The binder in this run covers a largely hydrophobic patch on WalR, a bacterial transcriptional regulatory protein. The patch is formed by parts of two helices and neighbouring strands, with loops and several lysines around its rim.

Target sequence: MTKKEIALLKLLIERRNEVVSREQILETVWGYDIYPSTRTVDNFILAFRKYFEVDPKIPQYFFSVRGVGYKFVCK

Starting binder, a 90-residue minibinder: SKSDVKKLAKKVLKLLEKKKKNSEILELIGEISDENPHDPAFVLIAARFRRMLIHAEDPKDVIESIRRILEAVEDDDSFLEIYELFAKAQ

Backbone model:
């Protein structure tokens, strides 16, 4: 995993079971002075699913919340 | 916990070395993970083990990967850095 991927994973785990908006992800991982494409965040989540999910198409841990952001679910 | 991760890794390695069916190993990991749902480190490591078993072409590659994770856990007294475990296991 890259440094940025690890930072996002840490954020989602710390905020587990909560939706973290794409804006919050960008601010936390890249900072206020950087404005990368939201596709970068989406690609990171796809990578997490490929790495951890039994079936990335039916995620059990890394969920999308349409129009808002992403959530890591762990009871 | 670090202890739970070690126990799981050792159990899966033993079953792989005995050449047990992947379906049996996957079911066991799922059951153990369902009994320990509150530890993100444990849940994600268990999920990674299941993913590797499903997609590996050669059981030797899975065994080597799990051994690297187990070695990383044993070498580090701090388990707060799960993210470093995955980096070291690369």
């Amino acid at each position: 995993m890259t440094k940025k991927e690890i930072a996002l994973l840490k954020l989602l785990i710390e905020r587990r079971n909560e939706v973290v908006s794409r804006e919050q992800i960008l601010e936390t991982v890249w900072g206020y002075d950087i404005y990368p494409s939201t596709r970068t965040v989406d690609n990171f989540i796809l990578a997490f699913r490929k790495y951890f999910e039994v079936d990335p198409k039916i995620p059990q841990y890394f969920f999308s919340v349409r129009g808002v952001g992403y959530k890591f679910v762990c009871k | 916990s670090k202890s739970d991760v070690k126990k799981l890794a050792k159990k899966v390695l033993k079953l792989l070395e005995k050449k047990k069916k992947n379906s049996e190993i996957l079911e066991l990991i799922g059951e153990i993970s369902d009994e320990n749902p509150h530890d993100p480190a444990f849940v994600l490591i268990a999920a990674r083990f299941r993913r590797m078993l499903i997609h590996a072409e050669d059981p030797k590659d899975v065994i080597e990967s799990i051994r690297r994770i187990l070695e990383a856990v044993e070498d580090d007294d701090s388990f707060l850095e799960i993210y470093e475990l995955f980096a070291k296991a690369q």

All structures and outcomes here are computed, from predicted complexes assessed at the interface, and none is measured.

At the start, the binder's third helix lies across the target's Ile13, Tyr51, Phe52, Val54, Tyr61, Phe62 and Phe72. The loop before that helix reaches the target's Lys75, while the fifth helix and tail meet its Leu9, Lys10, Ile13, Tyr51 and Phe52. Every edit is made to the binder, and each design is built from and compared with the best so far, the incumbent.

## Design 1: positions 8, 51 and 83

The edits are leucine 8 to alanine, arginine 51 to asparagine and tyrosine 83 to phenylalanine. Leu8 has no lasting target contact. Arg51 hydrogen-bonds to the target's backbone at Lys50, Glu53 and Val54 and touches its Pro56, while Tyr83 rests on the target's Leu9, Lys10 and Ile13.

The set is predicted to be tolerated, ranking about level, and the incumbent stays. Asn51 keeps the bonds to the target's Lys50 and Glu53, so a short amide can apparently do much of the arginine's job. Phe83 now meets the target's Leu9 and Phe52, while the binder's Phe86 loses Phe52.

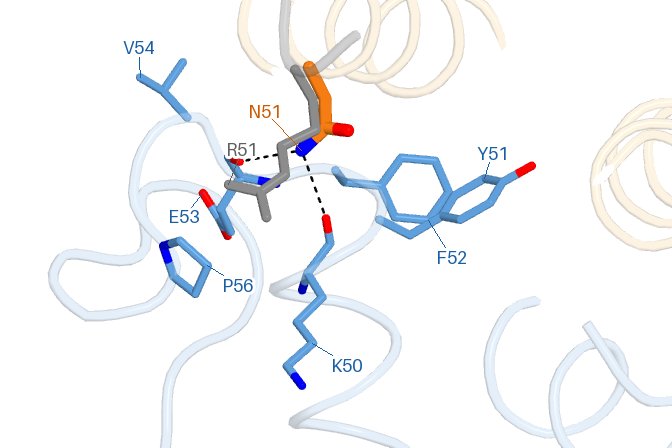
Arginine 51 to asparagine beside the target's Lys50, Glu53 and Val54, with the old side chain gray, the new one orange and target residues blue. In every panel, a dashed line is a polar contact in that particular model; a bond that most other predictions lack is treated as absent in the text.

## Design 2: positions 44 and 86

This design changes leucine 44 to isoleucine and phenylalanine 86 to leucine. Leu44 sits in the third helix, among the target's Ile13, Phe52, Phe62 and Phe72. Phe86, in the tail, lies against the target's Tyr51 and Phe52.

It ranks far lower. The binder shifts, leaving Ile44 without a stable contact and Leu86 on the target's Phe52 and Phe72. Isoleucine branches closer to the backbone than leucine and may fit this hollow poorly, though the lost ring at 86 could also matter.

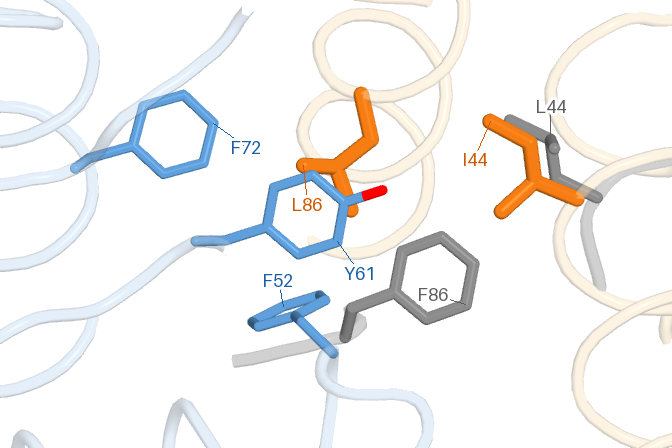
Leucine 44 to isoleucine and phenylalanine 86 to leucine near the target's Phe52, Tyr61 and Phe72, with the old binder overlaid on the new pose.

## Design 3: positions 37, 43 and 90

Here the edits are proline 37 to glutamate, valine 43 to leucine and glutamine 90 to tryptophan. Pro37 touches the target's Lys75, Val43 fits against its Tyr61 and Cys74, and Gln90 hydrogen-bonds to its Tyr51.

The result is predicted to bind more weakly. Glu37 and Leu43 only graze their old partners, Trp90 trades the hydrogen bond for packing, and the binder's Arg50 loses the target's Val54. Several small losses probably add up.

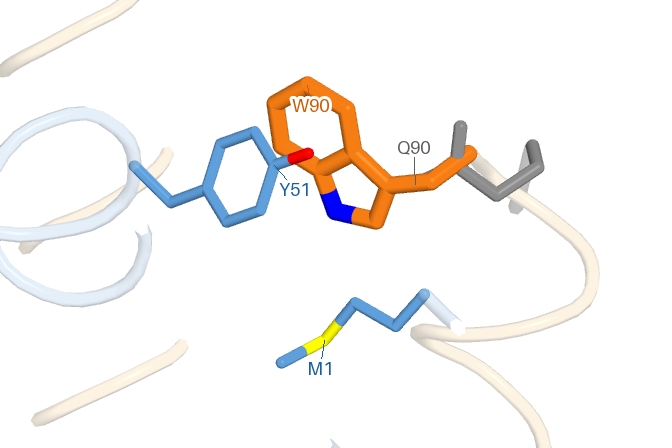
Glutamine 90 to tryptophan beside the target's Met1 and Tyr51.

## Design 4: positions 37, 48 and 54

The edits are proline 37 to serine, arginine 48 to lysine and isoleucine 54 to alanine. Pro37 meets the target's Lys75 and Ile54 its Val54. Arg48 lies along the target's Tyr51 and Phe52 and hydrogen-bonds to the Tyr51 backbone.

Together they are predicted to be very damaging, and no reliable pose emerges. Lysine keeps the charge but lacks arginine's flat guanidinium group, which can both lie against rings and donate hydrogen bonds. That is a plausible cause, as is the smaller side chain at 54.

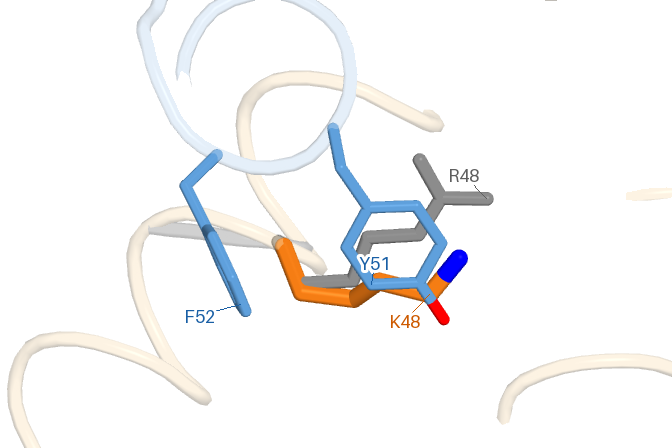
Arginine 48 to lysine by the target's Tyr51 and Phe52, overlaid on the incumbent's pose.

## Design 5: positions 37 and 44

This pair is proline 37 to alanine and leucine 44 to glutamate. Pro37 is at the rim by the target's Lys75, and Leu44 is in the hollow around its Phe52.

The design ranks much lower. The binder takes a different pose, in which neither new residue holds a contact. Burying a carboxylate among aromatic rings is costly, which makes Glu44 the likelier cause.

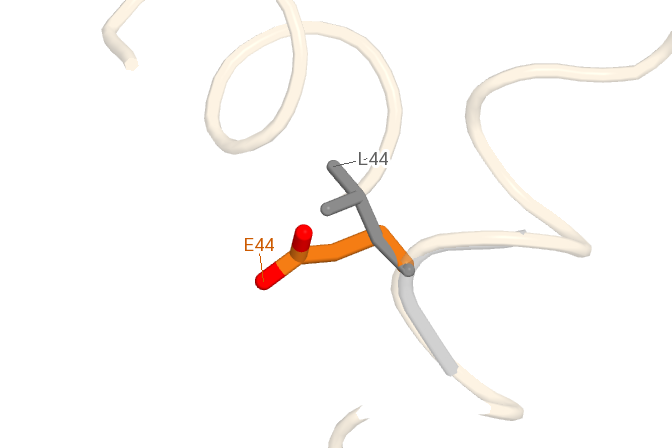
Leucine 44 to glutamate, with the old binder overlaid on the new pose and no target residue near enough to draw.

## Design 6: positions 44, 83 and 90

The edits are leucine 44 to glutamine, tyrosine 83 to isoleucine and glutamine 90 to phenylalanine. Leu44 fills the target's hollow, Tyr83 covers its Leu9, Lys10 and Ile13, and Gln90 bonds to its Tyr51.

Weaker binding is predicted. The pose is again different, with Gln44 and Ile83 making no consistent contact and Phe90 landing on the target's Tyr61. A polar amide probably suits the hollow poorly even without a charge, although all three edits disturb the interface.

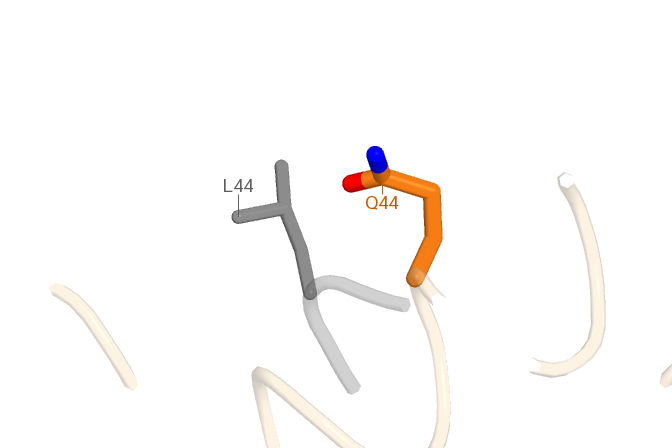
Leucine 44 to glutamine, with the old binder overlaid on the new pose and no target residue within drawing range.

## Design 7: positions 47 and 48

Two neighbours change, alanine 47 to lysine and arginine 48 to lysine. Ala47 is tucked against the target's Phe52 and Tyr61, and Arg48 holds its Tyr51 and Phe52.

This is predicted to be severely damaging, and the binder cannot be placed with confidence. A long, charged side chain may not fit where a methyl group sat, and the guanidinium at 48 is gone too.

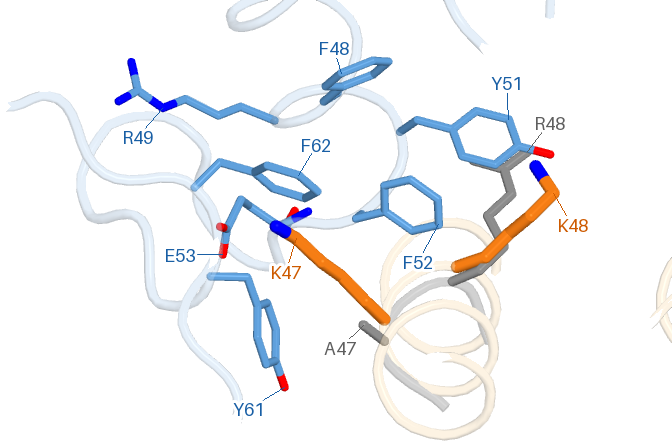
Alanine 47 to lysine and arginine 48 to lysine near the target's Tyr51, Phe52 and Tyr61, overlaid on the incumbent's pose.

## Design 8: positions 44, 48 and 83

This design combines leucine 44 to tyrosine, arginine 48 to glutamine and tyrosine 83 to phenylalanine. Leu44 and Arg48 both touch the target's Phe52, and Tyr83 shares its Ile13 with Leu44.

It falls far below the incumbent in rank, with no dependable pose. Phe83 is part of a tolerated set in design 1, so suspicion falls on the others. Tyrosine may overfill the hollow, and glutamine lacks arginine's reach and charge.

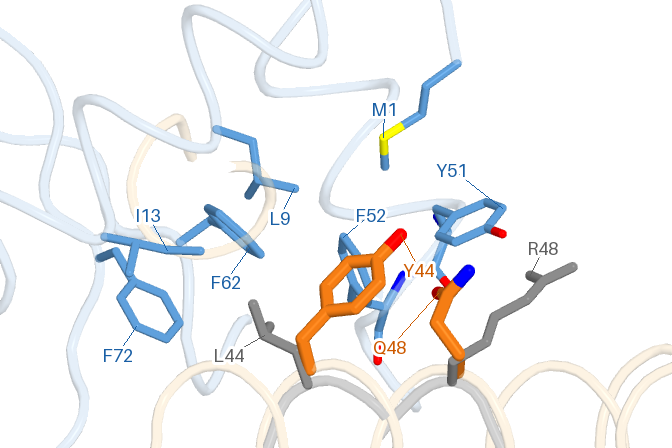
Leucine 44 to tyrosine and arginine 48 to glutamine near the target's Ile13, Tyr51 and Phe52, overlaid on the incumbent's pose.

## Design 9: positions 44 and 50

The edits are leucine 44 to tryptophan and arginine 50 to glutamine. Leu44 is enclosed by the target's Ile13, Phe52, Phe62 and Phe72, while Arg50 leans on its Val54.

Much weaker binding is predicted, and the pose is uncertain. Tryptophan is hydrophobic but probably too bulky for a leucine-sized space. The share owed to Gln50 is unknown.

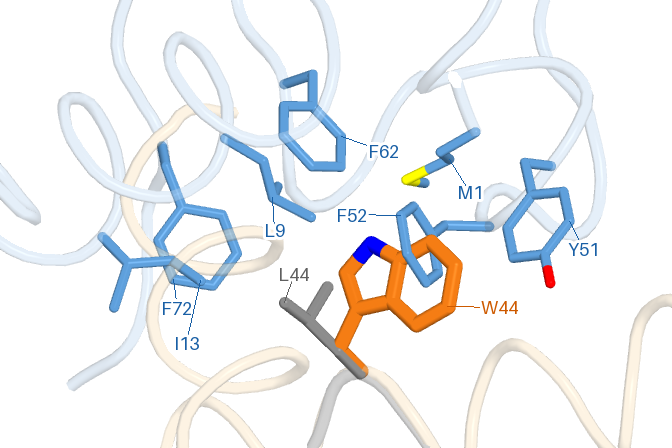
Leucine 44 to tryptophan among the target's Ile13, Phe52, Phe62 and Phe72, overlaid on the incumbent's pose.

## Design 10: positions 38, 51 and 83

Here the edits are histidine 38 to glutamate, arginine 51 to asparagine and tyrosine 83 to phenylalanine. His38 touches the target's Lys75, Arg51 bonds to its backbone at Lys50, Glu53 and Val54, and Tyr83 lies on its Leu9, Lys10 and Ile13.

The combination is predicted to be advantageous and becomes the incumbent, carrying all three edits forward. Asn51 bonds to the target's Lys50 and Glu53 backbone and nestles against its Tyr51 and Phe52. Phe83 meets the target's Leu9 and Phe52, and Glu38 just brushes its Cys74.

This differs from design 1 only in having Glu38 and keeping Leu8, so either could explain the gain. An acid may suit the target's basic rim, but no salt bridge appears to support that idea.

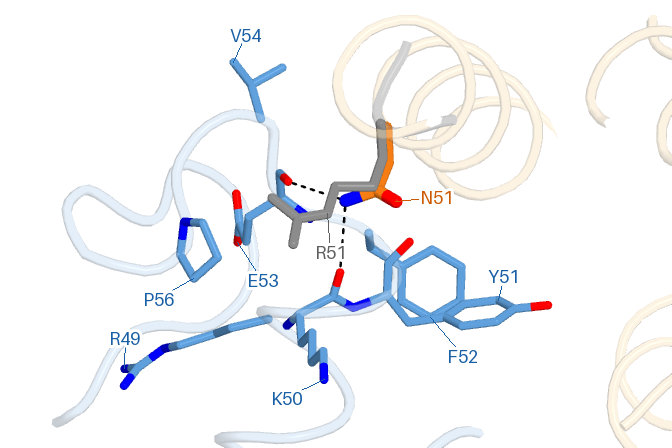
Arginine 51 to asparagine beside the target's Lys50, Tyr51, Phe52 and Glu53.

## Design 11: positions 37, 47 and 84

The edits are proline 37 to glutamine, alanine 47 to glutamine and glutamate 84 to isoleucine. Pro37 touches the target's Lys75, Ala47 its Phe52 and Tyr61, and Glu84 its Ile6.

The design ranks far lower and yields no trustworthy pose. As in design 7, a longer side chain at 47 may hold the helix away from the target's rings, though the other edits cannot be cleared.

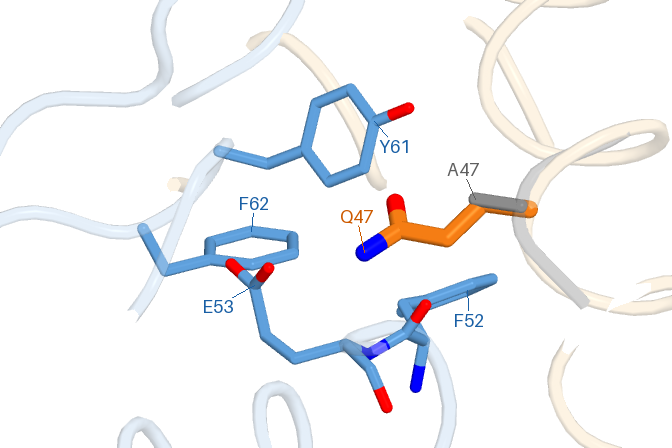
Alanine 47 to glutamine near the target's Phe52 and Tyr61, overlaid on the incumbent's pose.

## Design 12: positions 44, 48 and 51

This design makes leucine 44 to asparagine, arginine 48 to lysine and asparagine 51 to serine. All three original residues touch the target's Phe52, and Arg48 and Asn51 also hydrogen-bond to nearby target backbone.

The edits are predicted to be highly damaging, leaving the binder's placement unresolved. They probably weaken the hydrophobic packing and the backbone bonds at once.

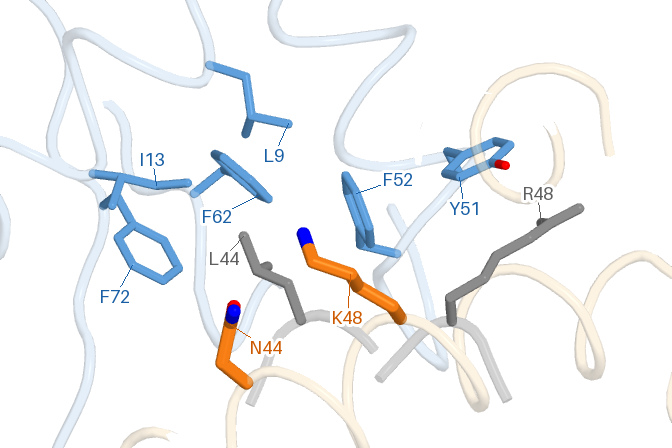
Leucine 44 to asparagine and arginine 48 to lysine near the target's Ile13, Tyr51 and Phe52, overlaid on the incumbent's pose.

## Design 13: positions 41 and 50

The edits, both in the third helix, are alanine 41 to tyrosine and arginine 50 to lysine. Ala41 has no regular target contact. In the incumbent, Arg50 touches the target's Val54 and hydrogen-bonds to its Tyr61.

The pair is predicted to bind more tightly, and both edits pass into the new incumbent. Tyr41 reaches the target's Ile13, while Lys50 only skims its Tyr61. Elsewhere, the binder's Leu80 gains the target's Ile6, and its Phe86 takes over from Ala87 against the target's Met1, adding a backbone-to-backbone hydrogen bond. The extra hydrophobic coverage is a likely reason, although neither edit is tested alone.

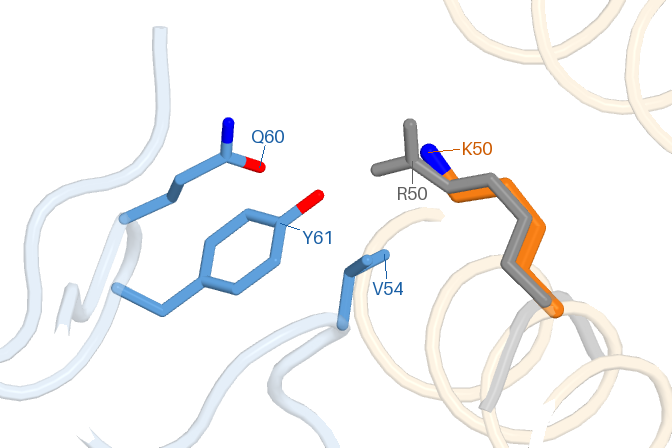
Arginine 50 to lysine beside the target's Val54, Gln60 and Tyr61.

## Design 14: positions 8, 28 and 47

Three side chains shrink: leucine 8 to alanine, leucine 28 to alanine and alanine 47 to glycine. The leucines, in the first two helices, make no sustained target contact. Ala47 sits against the target's Phe52 and Tyr61.

This ranks much lower. Gly47 hardly reaches either ring, and despite some gains elsewhere, the binder's Asn51 loses the target's Phe52 and its Phe86 loses Met1. Glycine removes packing and tends to loosen helices, while trimming the leucines may weaken the binder's own fold.

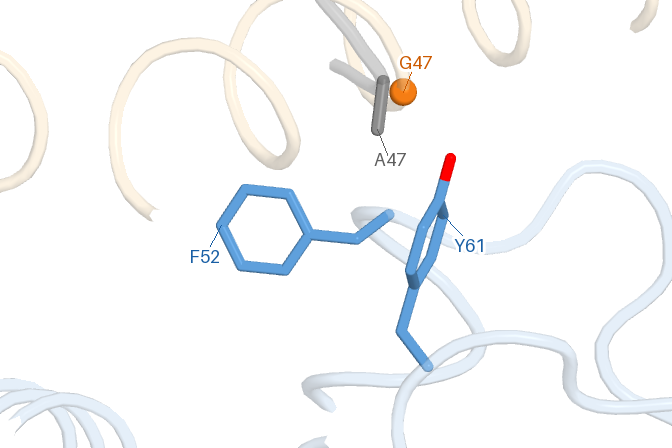
Alanine 47 to glycine beside the target's Phe52 and Tyr61.

## Design 15: positions 54 and 88

The edits are isoleucine 54 to valine and lysine 88 to glutamate. Ile54 rests on the target's Val54, and Lys88, in the tail, lightly touches its Thr2 and Tyr51.

Both together are predicted to be tolerated, with little change in rank, so the incumbent stands. The binder's new valine still meets the target's Val54, and Glu88 remains peripheral, which may explain why reversing its charge has little apparent cost. The binder's Phe86 loses its packing on the target's Met1 but keeps the hydrogen bond.

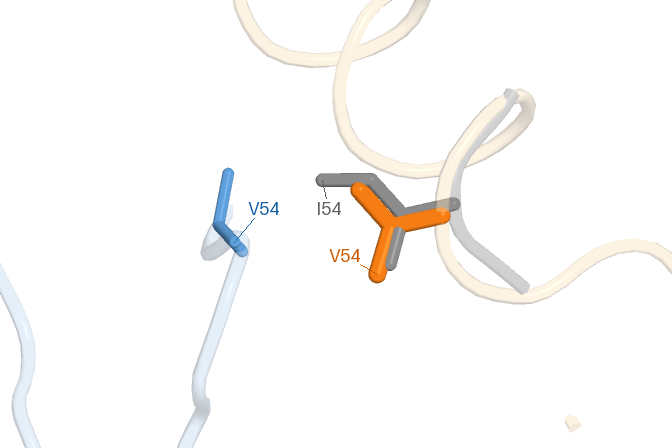
Isoleucine 54 to valine beside the target's Val54.

## Design 16: positions 57 and 70

This design changes glutamate 57 to lysine, in a loop, and leucine 70 to glutamate, in the fourth helix. Neither original residue holds a contact with the target.

The edits are predicted to be damaging. The new residues also stay clear of the target, yet the binder's Ala47 loses the target's Phe52, and its Phe86 loses Met1, which Ala87 touches instead. The effect looks indirect, perhaps because a charge at 70 unsettles the binder's helical packing.

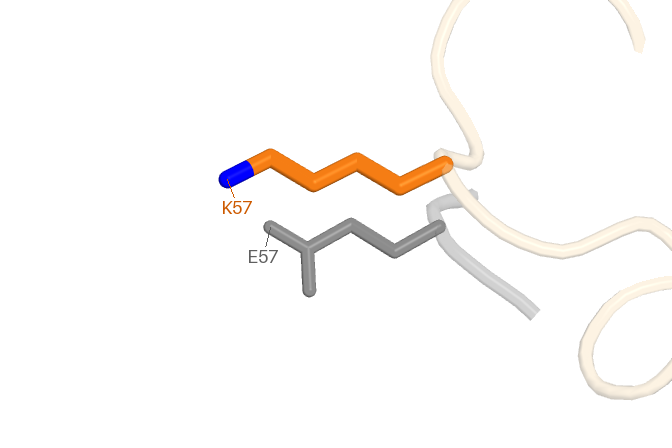
Glutamate 57 to lysine, with no target residue close enough to draw.

## Design 17: positions 19 and 54

The edits are lysine 19 to glycine and isoleucine 54 to valine. Lys19 lies in a loop without persistent target contact, and Ile54 meets the target's Val54.

The design ranks lower. The valine keeps that contact, but the binder's Phe86 loses both its packing and its hydrogen bond with the target's Met1, and Ala89 leaves the target's Lys50. Since the valine belongs to a tolerated pair in design 15, Gly19 is the likelier cause, though the contacts do not show how it would act.

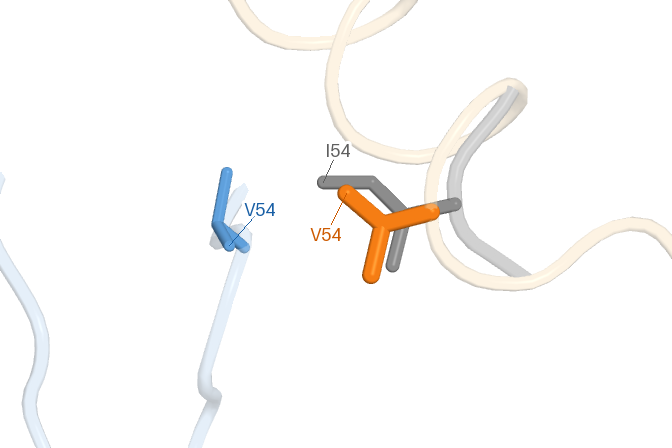
Isoleucine 54 to valine next to the target's Val54.

## What this target wants

The best overall is design 13, which ranks far above the start and has a confidently predicted interface. It carries Glu38, Tyr41, Lys50, Asn51 and Phe83.

Final binder: SKSDVKKLAKKVLKLLEKKKKNSEILELIGEISDENPEDPYFVLIAARFKNMLIHAEDPKDVIESIRRILEAVEDDDSFLEIFELFAKAQ

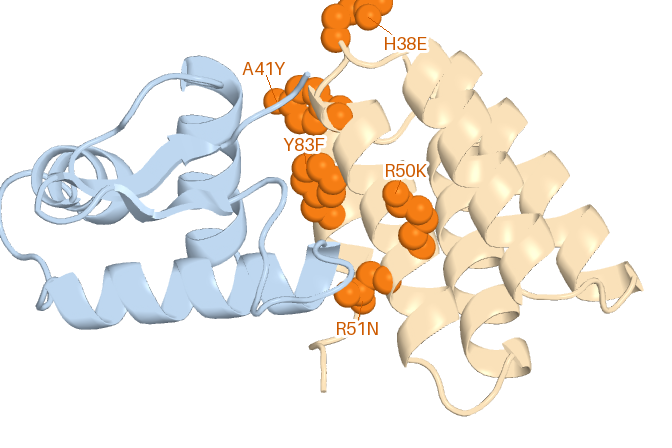
The whole final complex, with the target pale blue, the binder pale orange and side chains that differ from the start as orange spheres.

The predictions favor keeping the centre of the binder's third helix: leucine at 44 for the target's Ile13, Phe52, Phe62 and Phe72, alanine at 47 against its Phe52 and Tyr61, and arginine at 48 for its Tyr51 ring and backbone. Every design that changes one of these ranks lower, although always with other edits present. At 51, asparagine and arginine can both bond to the target's backbone at Lys50 and Glu53.

Around that centre, the predictions favor hydrophobic coverage. The binder's Pro40 and Tyr41 cover the target's Ile13, Val43 meets its Tyr61 and Cys74, and isoleucine or valine at 54 meets its Val54. The binder's Leu80 and Phe83 cover the target's Ile6, and Phe86 spans its Met1, Tyr51 and Phe52.

They disfavor polar, aromatic or beta-branched replacements at 44, long side chains or glycine at 47, and lysine or glutamine at 48. They also suggest care with the binder's leucines and loops away from the interface, where edits accompany a lower rank and a looser hold on the target's Met1.